User: The target is RNase H from Lactobacillales: MIRLYVDASTKGNPGPCGVGIVILKDQEQLQISQPLVHNYTNHEAEFIALITGLNILLEHHWENEWVSIHSDSKIVVQSIEKQYTKKPEFQKLLKGALQQLQKFPLHSLTWIPEKQNQGADHLARQALQKRLKE

The starting nanobody, numbered sequentially along its chain, is: QVQLVESGGGLVQAGGSLRLSCAASGYTSSINSMGWYRQAPGKERELVAGIMLSSGNTYYADSVKGRFTISRDNAKNTVYLQMNSLKPEDTAVYYCAAYVKSPNPVLYWGQGTQVTVSS

This is the structural model for those sequences.
């Protein structure tokens, strides 16, 4: 079983962003702190964090695992569960996330409180600070 | 809590068939998905097949694709693995597993059933 934790950090809405990702597989842990090139809203950045996490799992060829995915974004979790969003700005990102999720036949997506996502949150804030220094 | 009991293992000649069963009991309404792992001597446990209970989506390892079929009897909280065209390489202990979705996700395991495929 793989556990994936994703988070994003933004300055402004929209503004500069970073994403943070924690992957737990067996006794191994991967930590990713990735600045984003473009500016996004906070909700857009949370979708991008999820897509980024899923792409990293695909790069490792881990789609053949039971994958437990965790986000503290209610909008991301609810939009994916419903496979729908009213907001045009999220529709492309939602479609992209759903397309990637189809490659993981055994997965679940769970909302968690921010206090349970501190590892990914720290990496996202670290990524944002890197972006702000450029 | 969830308990899993496997049955249907045994000795079979290469090219033969077996059907494994896994009966779930306890808080079965909390189960998100069920599947089968196997472990051959000296090897790591590998995921063989799984089924998402809400969607019916299935997964098969490449080594068993086209030969094994996972199915579910919703009324009995039971999952089956139909194993056709068995090979000596399929020899392993087969474990049923149930995944419970939560902020702290849990895999429940059965005790395992031996499958031996003779040449």
């Amino acid at each position: 079983m793989i556990r994936l934790y994703v988070d994003a950090s933004t300055k402004g809405n929209p503004g500069p962003c970073g994403v943070g990702i924690v992957i737990l597989k067996d006794q191994e842990q991967l930590q990713i702190s990735q600045p984003l090139v473009h500016n996004y809203t906070n909700h857009e950045a949370e979708f991008i964090a999820l897509i980024t996490g899923l792409n990293i799992l695909l790069e490792h060829h881990w789609e053949n695992e039971w994958v437990s995915i965790h986000s503290d974004s209610k909008i991301v979790v609810q939009s994916i569960e419903k496979q729908y969003t009213k907001k045009p700005e999220f529709q492309k990102l939602l479609k992209g996330a759903l397309q990637q999720l189809q490659k993981f036949p055994l997965h679940s997506l769970t909302w968690i409180p921010e206090k349970q996502n501190q590892g990914a949150d720290h990496l996202a804030r670290q990524a944002l600070q890197k972006r702000l220094k450029e | 809590q969830v308990q899993l009991v496997e049955s249907g293992g045994g000795l079979v000649q290469a090219g033969g068939s077996l059907r494994l069963s896994c009966a779930a009991s306890g808080y079965t309404s909390s189960i998100n998905s069920m599947g089968w792992y196997r472990q051959a001597p000296g090897k790591e446990r590998e995921l063989v097949a799984g089924i998402m209970l809400s969607s019916g989506n299935t997964y098969y390892a490449d080594s068993v694709k086209g030969r094994f079929t996972i199915s579910r009897d919703n009324a009995k909280n039971t999952v089956y693995l139909q194993m056709n065209s068995l090979k000596p390489e399929d020899t392993a202990v087969y474990y049923c597993a149930a995944y419970v979705k939560s902020p702290n996700p849990v895999l429940y395991w059965g005790q395992g059933t031996q499958v031996t495929v003779s040449s």

Advisor: All structures and binding outcomes here are predictions, not measurements.

User: What do binder substitutions Asn32Gln in CDR1 and Met52Tyr in CDR2 do? Asn32 grazes target His107 and Ser108, and Met52 rests on target Leu106.

Advisor: The variant is predicted to bind much more weakly than the start. No reliable pose emerges, so contacts cannot explain why.

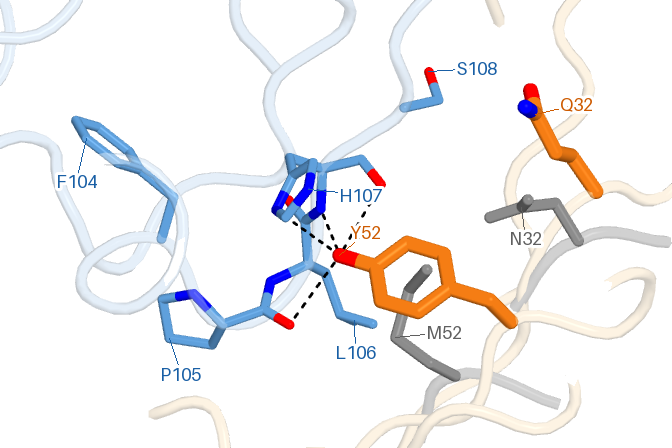
Met52Tyr and Asn32Gln near target Leu106, His107 and Ser108, with old side chains gray, new ones orange and target residues blue. Throughout, dashed lines are the polar contacts of just the one model drawn; some don't hold up in repeat predictions, and the text doesn't count them.

User: And Thr58Ala in CDR2 with Tyr99Phe in CDR3? Thr58 skims target Pro105, while Tyr99 lies against target Met1, Trp66 and Ser68 and hydrogen-bonds to Ser68 and Ser108.

Advisor: Predicted binding is about unchanged, so the start remains the running best. Ala58 makes no lasting contact, and Phe99 touches all four of tyrosine's partners, suggesting that the ring matters more than its hydroxyl.

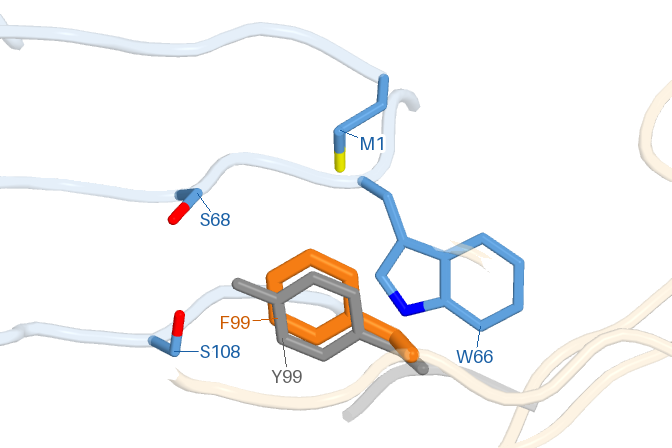
Tyr99Phe beside target Met1, Trp66, Ser68 and Ser108.

User: Suppose Tyr99Phe comes with Lys101Pro, also in CDR3? Lys101 contacts target Ser108 and Thr110 and hydrogen-bonds to the Leu109 backbone.

Advisor: This variant is predicted to bind more tightly and becomes the running best. Phe99 retains the ring's packing, and Pro101 touches target Ser108. Proline may stiffen the loop enough to outweigh the lost hydrogen bonds, though neither substitution is isolated here.

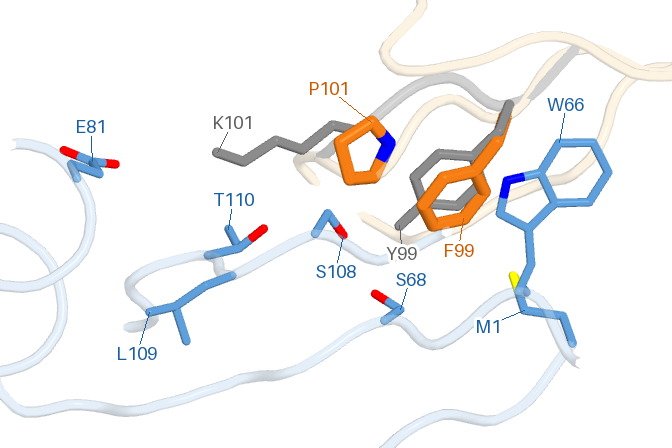
Tyr99Phe and Lys101Pro near target Trp66, Ser108 and Thr110.

User: What about Gly50Leu in CDR2, where glycine just reaches target Leu106?

Advisor: It is predicted to bind much more weakly than the running best. There is no dependable pose, but leucine may simply lack room.

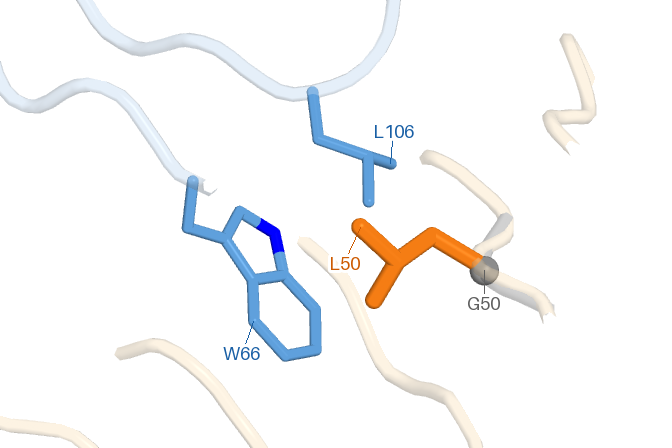
Gly50Leu laid onto the earlier design's pose, beside target Trp66 and Leu106.

User: How about Phe99Tyr with Leu107Val in CDR3? Both old residues touch target Met1 and Trp66, and Phe99 also meets Ser68.

Advisor: With both, the nanobody is predicted to bind much more weakly. Its placement is uncertain, so poorer packing by the shorter valine is only a guess.

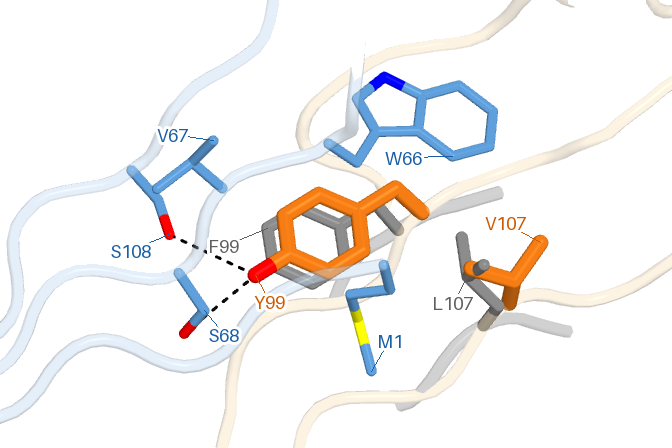
Phe99Tyr and Leu107Val near target Met1, Trp66 and Ser68.

User: And Asn32Met with Leu107Ile? Asn32 brushes target His107 and Ser108, while Leu107 sits against target Met1 and Trp66.

Advisor: This variant is also predicted to bind much more weakly. Met32 packs against target Ser108 and Ile107 keeps leucine's partners, but binder Ser33, Tyr37 and Leu47 lose their packing against target Trp66, which may explain the drop.

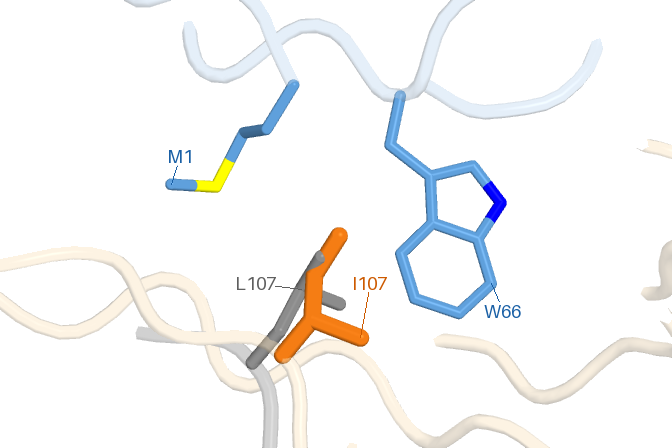
Leu107Ile beside target Met1 and Trp66.

User: What does Ser102Gly do in CDR3? The serine lightly touches target Thr110.

Advisor: The variant is predicted to bind much more tightly and becomes the running best. Gly102 only grazes target Ser68, His70 and Thr110, but binder Pro103 now settles against target Thr110 and Ile112. Glycine probably permits a backbone turn that brings its neighbor into contact.

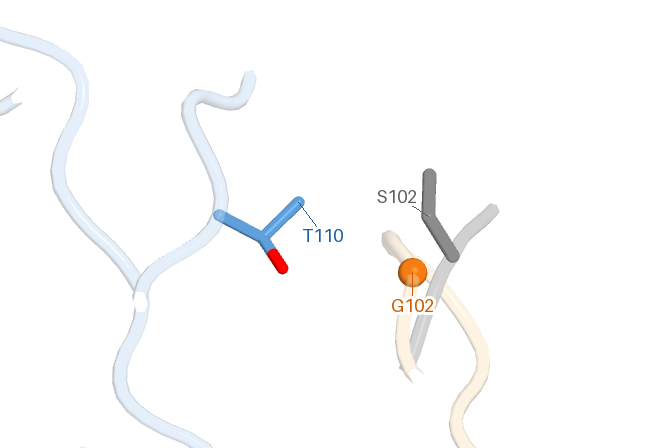
Ser102Gly beside target Thr110.

User: And Pro101Asn, where proline rests on target Ser108?

Advisor: That is predicted to bind much more weakly. Asn101 still touches Ser108, and the binder's Gly102 backbone gains a hydrogen bond to target His70, so contacts don't explain the loss. Proline's rigidity may be what matters.

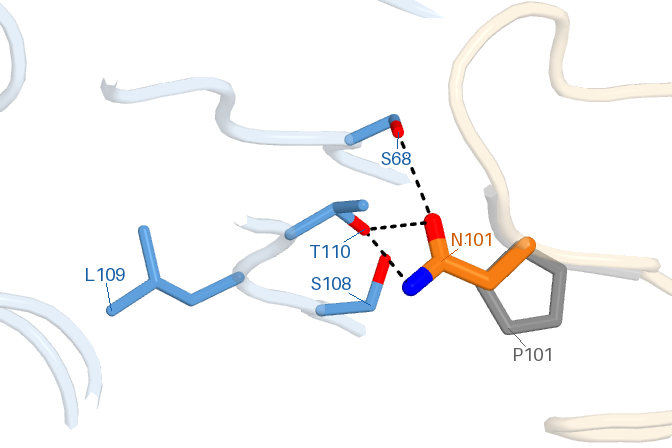
Pro101Asn near target Ser68, Ser108 and Thr110.

User: What about Leu107Ile alone? In the running best, Leu107 leans on target Trp66.

Advisor: Predicted binding stays about level, and leucine is kept. Ile107 touches target Met1 and Trp66, while binder Leu47 loses Trp66. A similar-sized hydrophobe seems tolerated, casting suspicion on Asn32Met in the earlier pair, although the background differs.

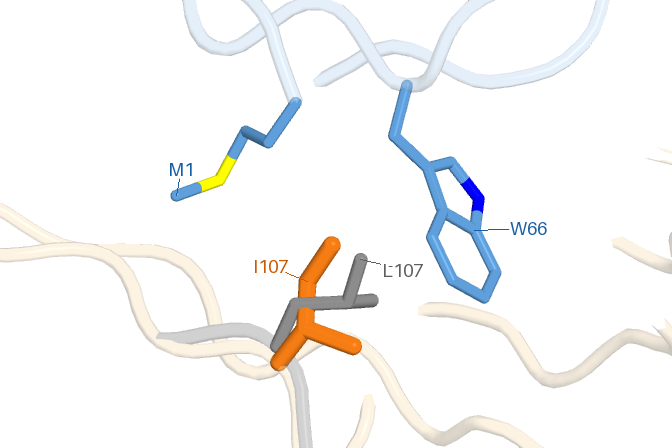
Leu107Ile with target Met1 and Trp66.

User: How do Gly50Thr and Phe99Val fare? Gly50 skims target Leu106, and Phe99 covers target Met1, Trp66 and Ser68.

Advisor: The variant is predicted to bind much more weakly. Thr50 packs against Leu106, but Val99 reaches only Trp66. The binder's Gly102 backbone gains a hydrogen bond to target Thr110, while Ser33 loses its bond to Trp66, Leu47 leaves Trp66 and Met52 leaves Leu106. Crowding at 50, the missing ring at 99, or both could be responsible.

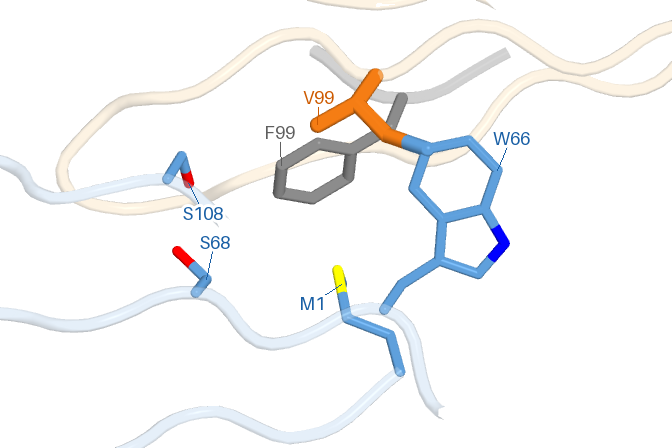
Phe99Val beside target Met1, Trp66 and Ser68.

User: And Ser33Tyr in CDR1 with Phe99Tyr? Ser33 touches and hydrogen-bonds to target Trp66, and Phe99 contacts target Met1, Trp66 and Ser68.

Advisor: This combination is predicted to bind much more weakly, with no trustworthy pose. Tyrosine fits at 99 in the starting design, so bulk at 33 is the likelier cause.

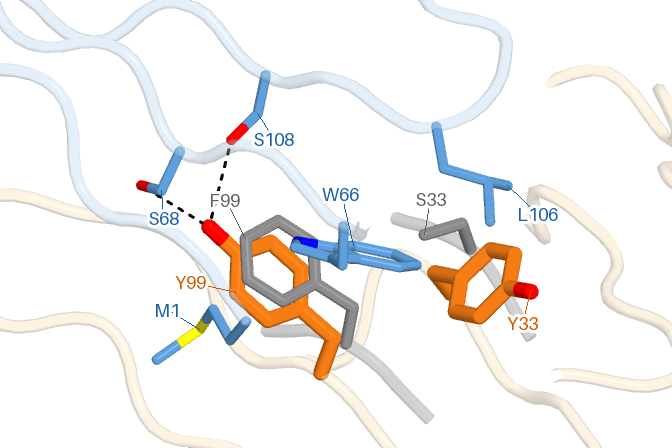
Ser33Tyr and Phe99Tyr near target Met1, Trp66 and Leu106.

User: What about Thr58Pro with Pro105Tyr in CDR3? Thr58 grazes target Pro105, while the binder's own Pro105 nestles among target Met1, Arg3, Ser68 and His70.

Advisor: The result is predicted to bind much more weakly. Pro58 has no stable contact, Tyr105 keeps only Met1 and Arg3, and binder Leu47 loses target Trp66. Tyrosine may fit poorly where compact proline sits, or Pro58 may distort the backbone.

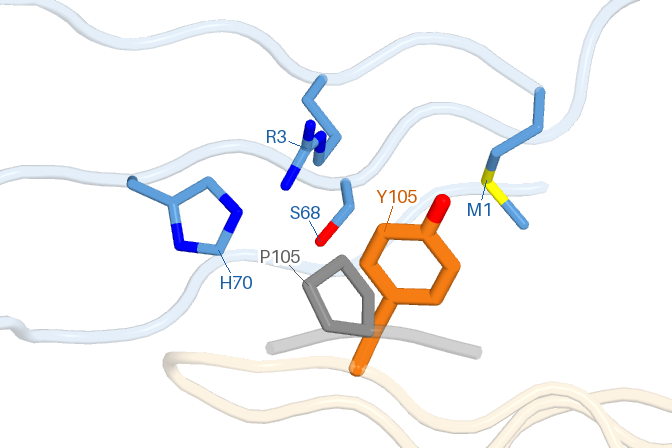
Binder Pro105Tyr near target Met1, Arg3, Ser68 and His70.

User: And Met52Tyr with Thr58Ala? Met52 rests on target Leu106, and Thr58 brushes target Pro105.

Advisor: Predicted to bind more tightly, this becomes the running best. Tyr52 packs against target Pro105 and Leu106 and hydrogen-bonds to the backbone of Pro105 and His107, while Ala58 makes no lasting contact. In the binder's framework, Tyr37 gains a hydrogen bond to target Glu65 and Arg45 a salt bridge to target Asp26. Binder Phe99 adds target Ser108.

A ring with a hydroxyl plausibly suits this mix of hydrophobic surface and exposed backbone, though Ala58 may contribute. In hindsight, Asn32Gln looks the likelier liability in the first variant.

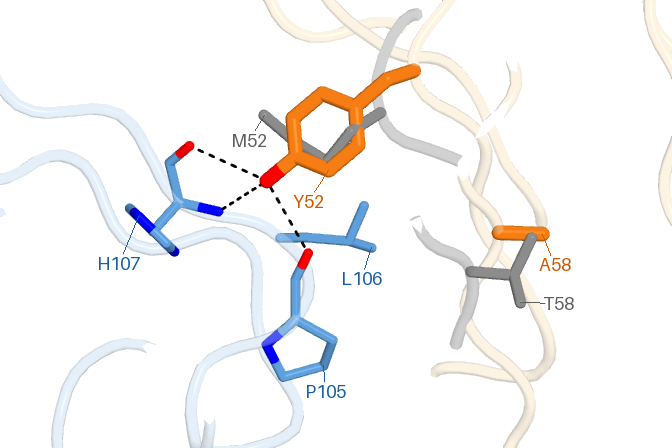
Met52Tyr and Thr58Ala near target Pro105, Leu106 and His107.

User: What about Thr28Val in CDR1 and Asn104Asp in CDR3? Neither old residue consistently touches the target.

Advisor: Predicted binding hardly moves, and neither is kept. The new residues also lack steady contacts, which probably explains it.

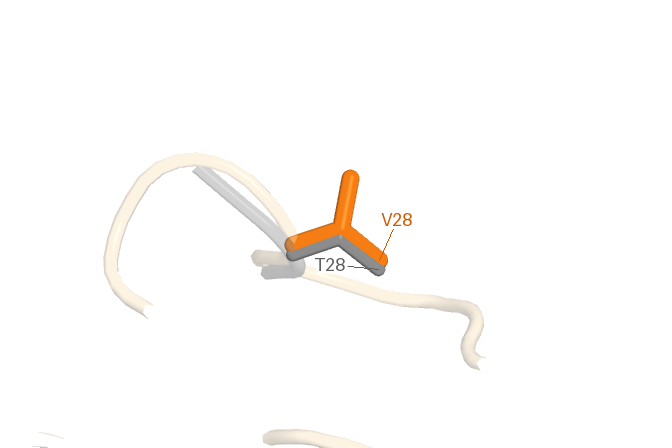
Thr28Val, with no target residue close enough to draw.

User: And Tyr52Gln with Val106Ile in CDR3? Tyr52 engages target Pro105, Leu106 and His107, and Val106 grazes target Met1.

Advisor: The variant is predicted to bind more weakly. Gln52 keeps only the His107 backbone bond, and Ile106 has no stable contact. Binder Pro101 gains target Ser108, but the framework's contacts with target Glu65 and Asp26 disappear. Losing the ring may shift the interface, though Val106Ile could share the blame.

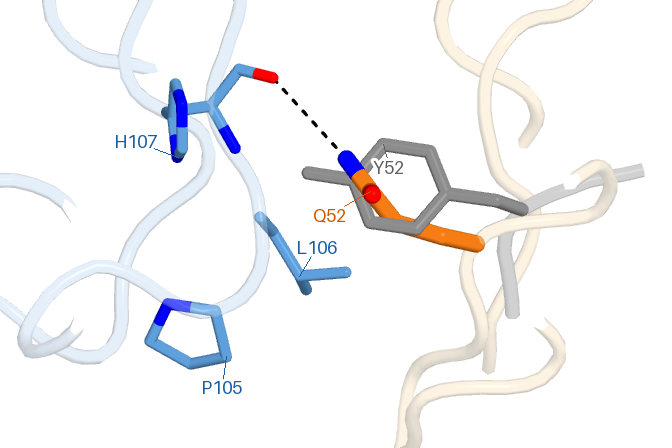
Tyr52Gln beside target Pro105, Leu106 and His107.

User: What does Tyr52Arg alone do to those same tyrosine contacts?

Advisor: It too is predicted to bind more weakly. Arg52 retains just the bond to the target His107 backbone, with the same gain and losses elsewhere. That bond alone apparently cannot replace tyrosine's packing and second hydrogen bond.

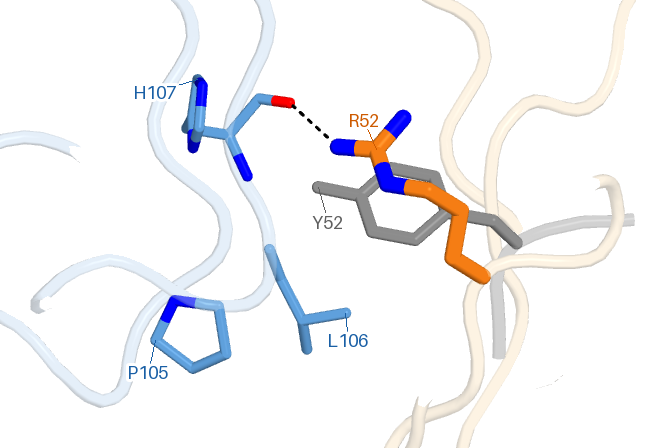
Tyr52Arg beside target Pro105, Leu106 and His107.

User: Which design is best overall?

Advisor: The one carrying Met52Tyr, Thr58Ala, Tyr99Phe, Lys101Pro and Ser102Gly, predicted to bind much more tightly than the start, with a confidently modelled interface: QVQLVESGGGLVQAGGSLRLSCAASGYTSSINSMGWYRQAPGKERELVAGIYLSSGNAYYADSVKGRFTISRDNAKNTVYLQMNSLKPEDTAVYYCAAFVPGPNPVLYWGQGTQVTVSS

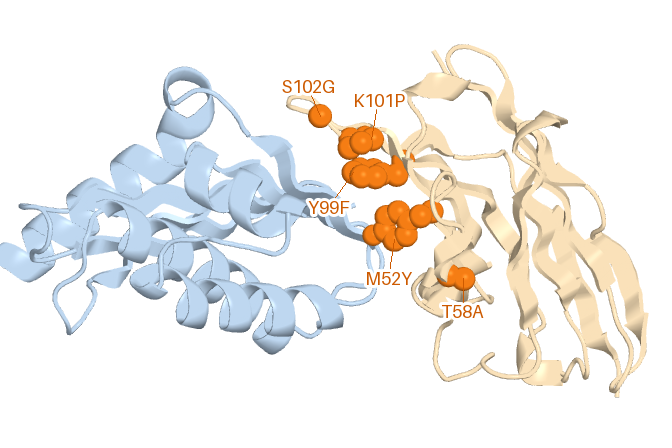
The final complex, with the target pale blue, the binder pale orange and side chains that differ from the start as orange spheres.

User: What does this target want from a binder?

Advisor: The predictions favor surrounding target Trp66 with binder Tyr37, Leu47, Ala97, an aromatic ring at 99 and leucine or isoleucine at 107, plus a small hydrogen-bonding serine at 33. Against target Pro105 and Leu106, they favor tyrosine at binder position 52, offering both packing and bonds to the backbone, alongside Tyr59. Framework contacts with target Glu65 and Asp26 add polar support.

In CDR3, shape seems to count for more than extra hydrogen bonds: Pro101 and Gly102 are favored, with Pro103 and Pro105 lying against the target. The predictions argue against giving up Pro101 or Tyr52, or adding bulk at 50. On the less certain evidence of paired substitutions, they also discourage enlarging binder residues 32, 33 or 105 and shrinking 99 or 107.